# Shaping a minibinder against a bacterial thioredoxin

The target is a bacterial thioredoxin, a thiol reductase that uses a pair of cysteines to reduce disulfides. The binding site covers that active-site motif and neighbouring loops and helices rich in lysine and arginine.

Target sequence: MFQDFDPHRPEPARESVDAMKGPAVLEFGANWCPICQGAQPLIKAALDKHPEIEHIKVEDGKGKPLGRSYKVKLWPTLIFLKDGQEVARLVRPDNGGAIAKALAEL

Starting binder, 94 residues: SEYYRRMNPEEFRREVRENLEAYRDILEILRGKVRRARSRREARRLKREFYDFLEEKFRHDYEELYYGAGRSRRKRELVREFRREGERIIRRVF

In silico complex, binder last:
Amino acid sequence: MFQDFDPHRPEPARESVDAMKGPAVLEFGANWCPICQGAQPLIKAALDKHPEIEHIKVEDGKGKPLGRSYKVKLWPTLIFLKDGQEVARLVRPDNGGAIAKALAEL
Amino acid sequence: SEYYRRMNPEEFRREVRENLEAYRDILEILRGKVRRARSRREARRLKREFYDFLEEKFRHDYEELYYGAGRSRRKRELVREFRREGERIIRRVF
Repeated sequence: MFQDFDPHRPEPARESVDAMKGPAVLEFGANWCPICQGAQPLIKAALDKHPEIEHIKVEDGKGKPLGRSYKVKLWPTLIFLKDGQEVARLVRPDNGGAIAKALAEL
Repeated sequence: SEYYRRMNPEEFRREVRENLEAYRDILEILRGKVRRARSRREARRLKREFYDFLEEKFRHDYEELYYGAGRSRRKRELVREFRREGERIIRRVF
């Protein structure tokens, strides 16, 4: 169905994310979030057109430091990374054009 | 946690306001979805879903801010403001 956040996958350390090379997108959210559920088809459709861009789904919540280090307040939040450096973010994306534009600029 | 404990009171105030603004944004999303709902049953289901989500997120955020405030009088005042305003926003779901 929709893409799940994996509760058994530990989130990457911030240092590991900062050291990444190439284009990537972090997606912060949770499976029980209705806004995240609604956004999944939109996010999937956009990212399917860019198989070269790594898509990392990170469950956020209580006791999870990565989302806090990016100051994530709302879900879903997409963080667009170039060589581990945040170059853009989208909070609660509701149109595919904005996602496509951000992906093209990676 | 530690993230909030290391903040001075002005930084902490900004975090409180940003969290509250996030709740207002979620409420506005719900209002849009309710306006587009095709039935009263769908509208009630949307309100229940968003209420449950907001309540859980608010409870989590409150716990983090509460412990992050520690013994700071200024931060504790901000946590009380956060609780009052957050509860007010959540009550507007229904």

Nothing here rests on binding measurements; every structure and effect is predicted. All mutations are in the binder. Each mutant is built from and compared with the reference, the best design so far, which is initially the starting binder.

## The target's active site and Lys62

F53Y may render the binder less potent at binding the target than the reference. Phe53, in binder helix 3, lies against target Trp32, Cys33, Pro34 and Trp75. Tyrosine adds only a hydroxyl, but the mutant cannot be placed reliably, so the cause is unclear.

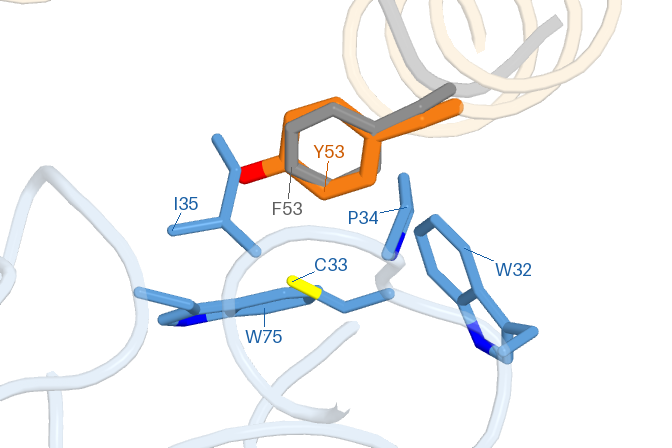
F53Y near target Trp32, Cys33, Pro34 and Trp75, with the old side chain gray, the new one orange and target residues blue. Dashes in these pictures mark polar contacts in a single prediction; only those that persist from model to model count as bonds in the text.

E63N seems to diminish predicted affinity. Glu63, also in helix 3, forms a salt bridge with target Lys62. The mutant's pose is uncertain, but a shorter, neutral asparagine presumably forfeits that attraction.

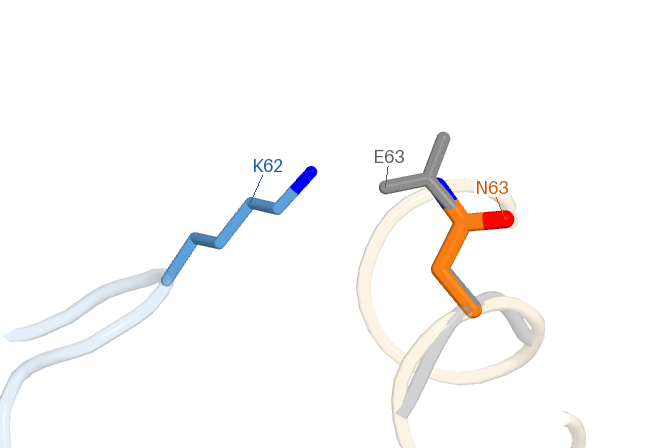
E63N, laid onto the reference pose, near target Lys62.

Here F53S lowers predicted binding, and no dependable pose emerges. A small, polar serine probably leaves bare the largely nonpolar patch that the ring covers.

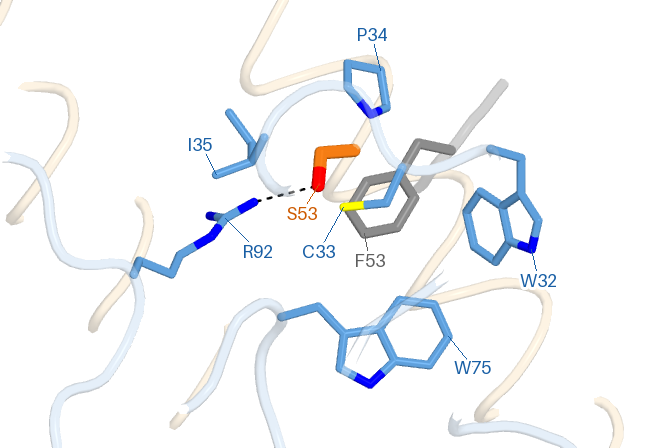
F53S near target Trp32, Cys33, Pro34 and Trp75.

E49I may make the binder far more potent than the reference. Glu49, in helix 3, only grazes target Pro34, whereas isoleucine rests against it, plausibly because a hydrocarbon side chain suits proline's nonpolar ring. Binder Glu18 also gains a salt bridge to target Lys73 and binder Asn19 a contact with it, although some packing on target Ile35 and Trp75 is lost. This mutant becomes the reference.

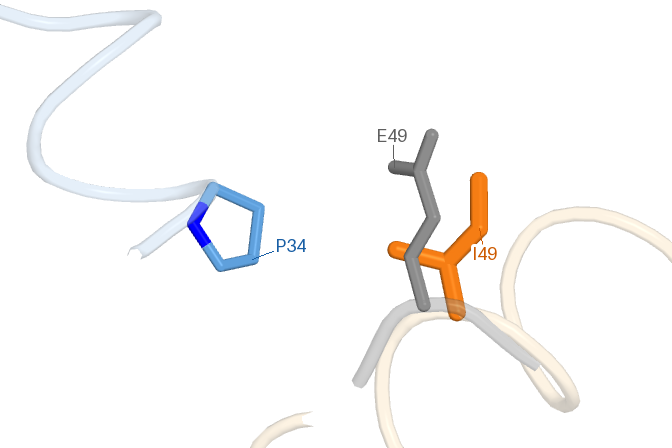
E49I beside target Pro34.

F53I seems to diminish predicted affinity sharply. Phe53 covers target Trp32, Cys33 and Pro34, while the mutant has no trustworthy pose. Hydrophobicity alone appears insufficient here: a branched side chain may be a poor substitute for a flat ring.

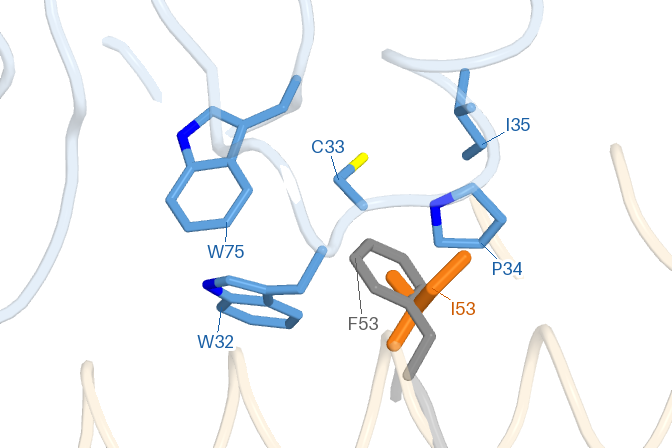
F53I, laid onto the reference pose, near target Trp32, Cys33 and Pro34.

## Around target Arg92, Trp32 and Lys73

Here I29R greatly lowers predicted binding. Ile29, in binder helix 2, leans against target Arg92. The mutant's placement is unresolved, but bringing two positive charges together is a likely penalty.

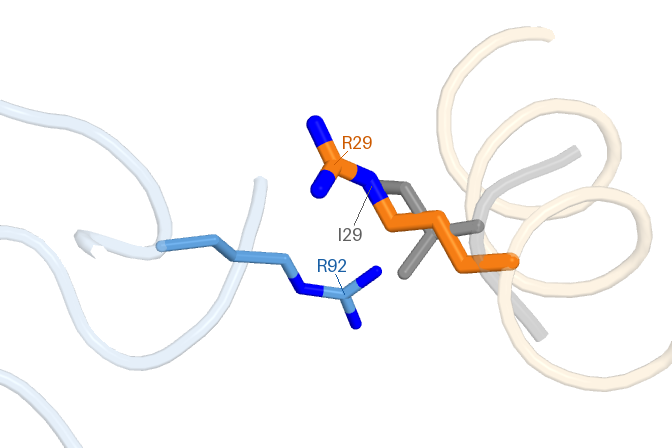
I29R near target Arg92.

E56R may leave the binder much more potent than the reference. Both side chains touch target Trp32 from helix 3, but arginine can offer the indole ring a cation–π interaction, a possible source of the gain. Elsewhere, binder Tyr3 gains a hydrogen bond to the backbone of target Arg68 and binder Asp25 meets target Leu74, while binder Glu15 loses a salt bridge to target Lys71. The new reference carries E49I/E56R.

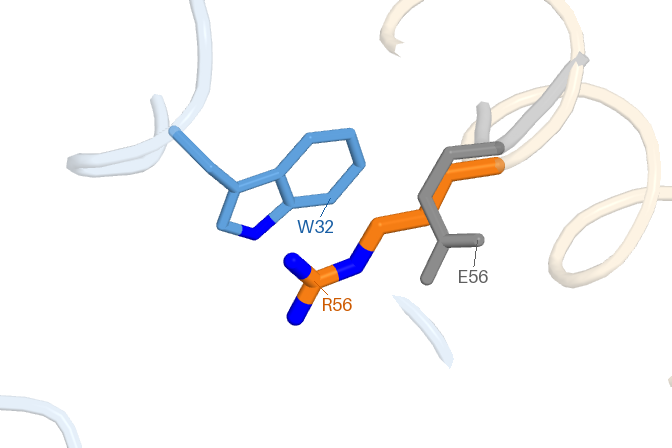
E56R beside target Trp32.

E18S seems to weaken predicted affinity severely. Glu18, in helix 2, both lies along target Lys73 and pairs with its charge. Serine keeps a contact but loses the salt bridge, and binder Asn19 and Asp25 slip off target Lys73 and Leu74. The acid probably helps anchor this helix.

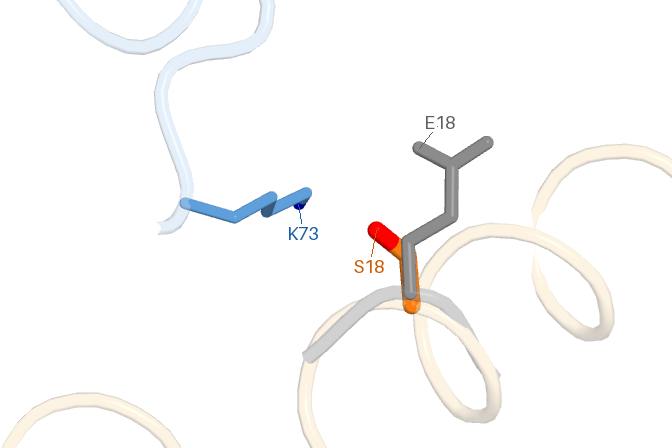
E18S beside target Lys73.

Here K57Q lowers predicted binding by a wide margin. Lys57, in helix 3, touches target Trp32 and donates a hydrogen bond to the backbone of target Lys73. The mutant cannot be positioned with confidence; glutamine may lack the reach or charge to do both jobs.

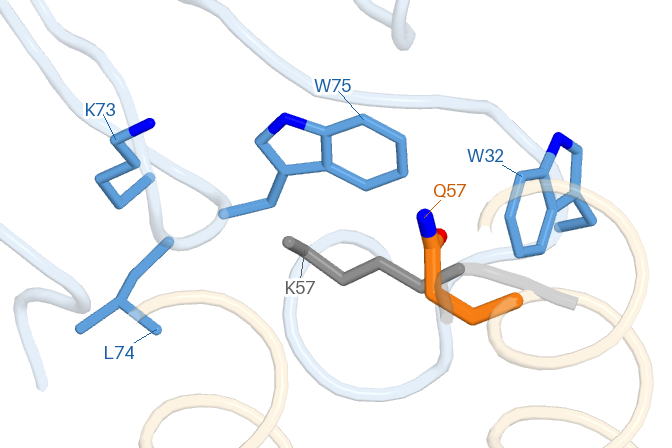
K57Q near target Trp32 and Lys73.

R56H may render the binder far less potent than the reference. Arg56 lies against target Trp32, but the histidine mutant finds no convincing pose. Shorter and mostly uncharged, histidine is probably a poorer partner for the indole.

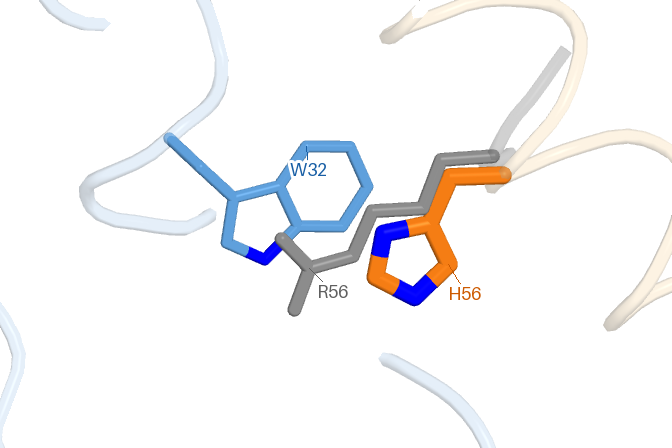
R56H near target Trp32.

N19A seems to diminish predicted affinity greatly. Asn19, in helix 2, touches target Lys73, whereas alanine makes no lasting contact. Binder Ala22, Asp25 and Ile26 also lose contacts with target Lys73 or Leu74, suggesting that this stretch needs a larger side chain at position 19 to stay seated.

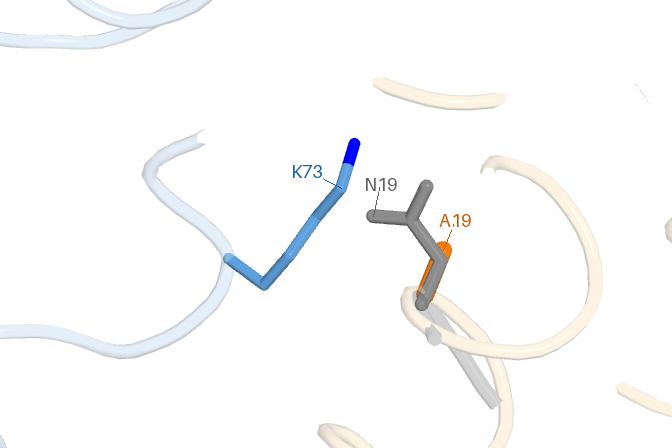
N19A near target Lys73.

## The target's basic rim and central patch

Here Y3T keeps predicted binding about steady. Tyr3, in binder helix 1, touches target Arg68 and hydrogen-bonds to its backbone. Threonine keeps only the packing, while binder Lys57 gains a contact with target Trp75. The hydrogen bond looks dispensable, but the reference is unchanged.

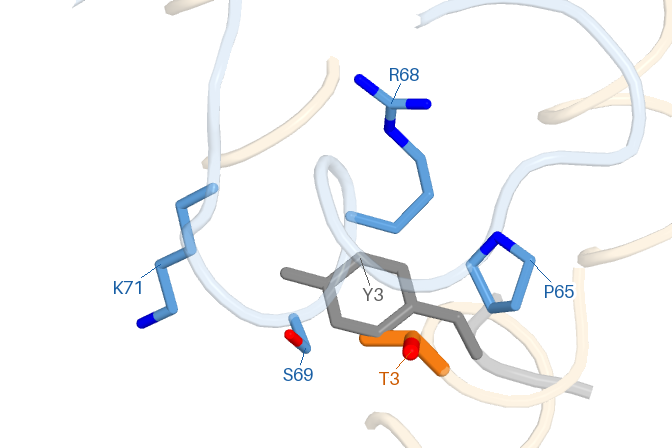
Y3T near target Arg68 and Ser69.

E18D/D25Q/F50A/H60E may make the binder much less potent than the reference. In helix 2, Asp18 touches target Lys73 without the former salt bridge, and Gln25 only brushes target Leu74 and Arg92. In helix 3, Ala50 gives up phenylalanine's contacts with target Pro34 and Ile35, while Glu60 stays against target Lys62 but loses histidine's contact with Trp32. Any of these losses could matter, and their effects cannot be separated.

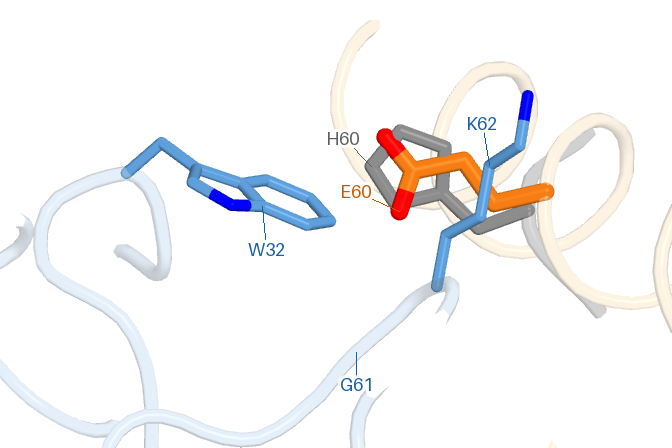
H60E near target Trp32, Gly61 and Lys62.

N19F/I29T/F53Y/E64D seems to enhance predicted affinity. Phe19 keeps the contact with target Lys73, and Thr29 trades packing against target Ile35 and Arg92 for a hydrogen bond to Arg92. Tyr53 touches the same target residues as phenylalanine. Asp64, in helix 3, retains glutamate's contact with target Lys62 and hydrogen bond to the Gly63 backbone, adding a salt bridge to target Arg68.

All four are carried into the reference, and none can be credited alone. F53Y by itself is unfavorable in the starting binder, so either its surroundings now suit it or the other mutations outweigh its cost.

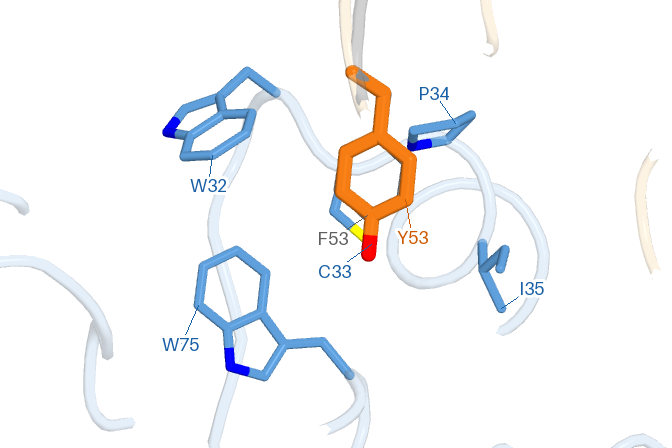
F53Y near target Trp32, Cys33, Pro34 and Trp75.

Here E15D leaves predicted binding essentially level. From helix 2, either acid forms salt bridges with target Lys71 and Lys73, and aspartate also nestles against Lys73. Charge appears to matter more than length, and the reference keeps Glu15.

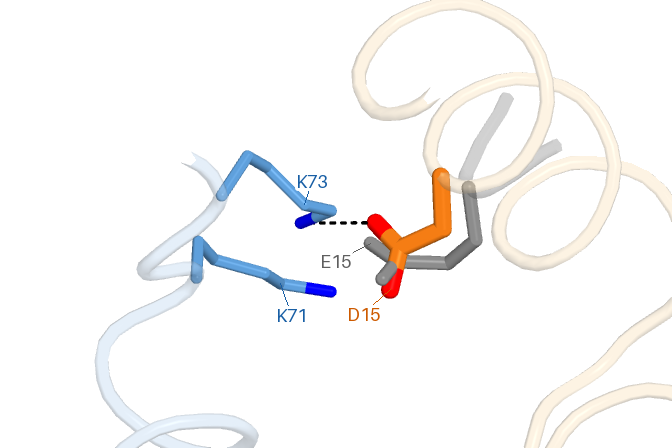
E15D beside target Lys71 and Lys73.

Y53W may render the binder far less potent than the reference. Tryptophan still touches target Trp32, Cys33 and Pro34, but meets Ile35 instead of Trp75. Binder Phe50 loses target Pro34, and binder Lys57 loses target Trp32. Despite some gains along helix 2, the larger ring appears to crowd its neighbours out of place.

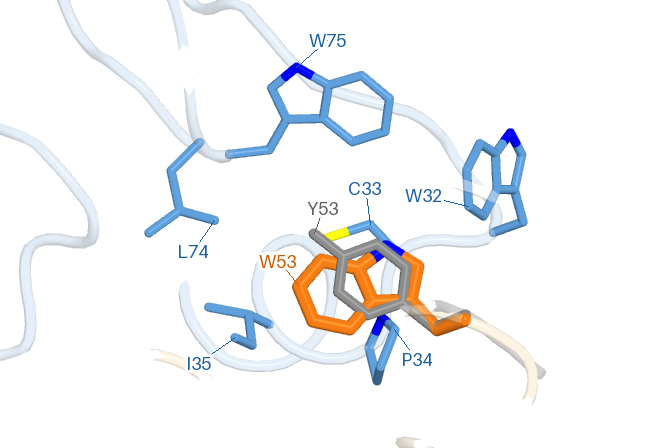
Y53W near target Trp32, Pro34, Ile35 and Trp75.

E15Q seems to reduce predicted affinity. Glutamine replaces the salt bridges to target Lys71 and Lys73 with a hydrogen bond to Lys73. Since it is close to glutamate in size and aspartate is tolerated, the missing charge is the likely cause.

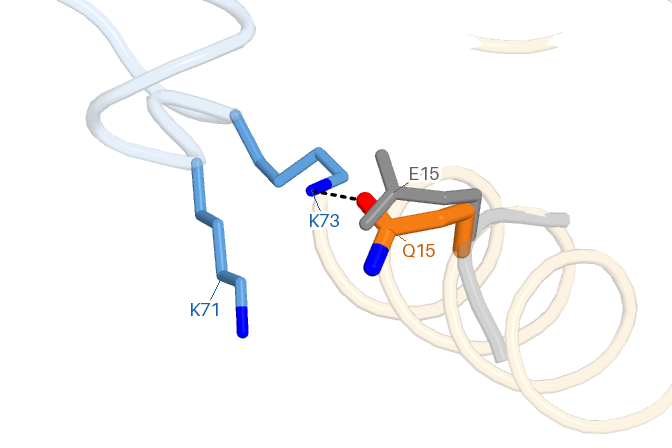
E15Q beside target Lys71 and Lys73.

Here D25I raises predicted binding. Both side chains touch target Leu74 from helix 2, so the contacts alone do not explain the gain. Isoleucine is plausibly a better partner for leucine and avoids shielding a charge from water. This mutant becomes the reference.

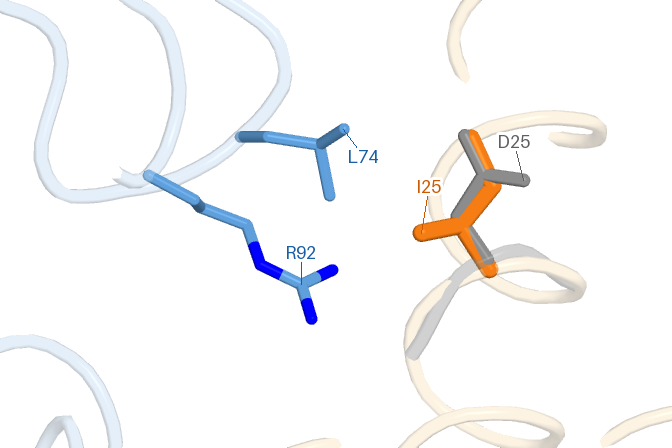
D25I near target Leu74 and Arg92.

## The whole interface

The best design overall carries N19F/D25I/I29T/E49I/F53Y/E56R/E64D. Its predicted binding is far better than the starting binder's, and its interface is modelled with confidence.

Final binder: SEYYRRMNPEEFRREVREFLEAYRIILETLRGKVRRARSRREARRLKRIFYDYLERKFRHDYEDLYYGAGRSRRKRELVREFRREGERIIRRVF

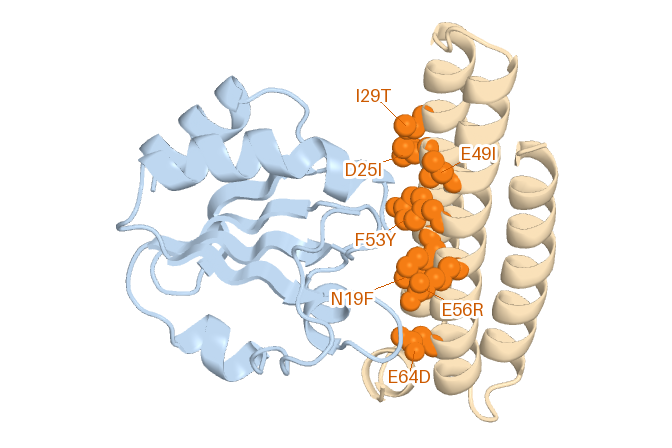
The final complex, with the target pale blue, the binder pale orange and side chains that differ from the start as orange spheres.

At the target's active site, the predictions favor a phenylalanine-sized aromatic ring at binder position 53, with tyrosine succeeding only alongside other mutations. Serine, isoleucine and tryptophan are disfavored there. Around it they favor hydrophobic Ile49 against target Pro34, and the long, positive Arg56 and Lys57 against target Trp32, rather than histidine at 56 or glutamine at 57. Binder Phe50 completes this patch, although it is never mutated alone.

Along the basic rim, the predictions favor acids: either one at binder position 15 for target Lys71 and Lys73, Glu18 for Lys73, and Glu63 for Lys62. Neutral replacements fare worse at all three. Binder position 19 appears to need more than alanine, and position 25 prefers isoleucine to aspartate against target Leu74. Phe19, Thr29 and Asp64 are supported only as part of a combination, and position 3 tolerates a smaller side chain. Arginine at binder position 29, facing target Arg92, is best avoided.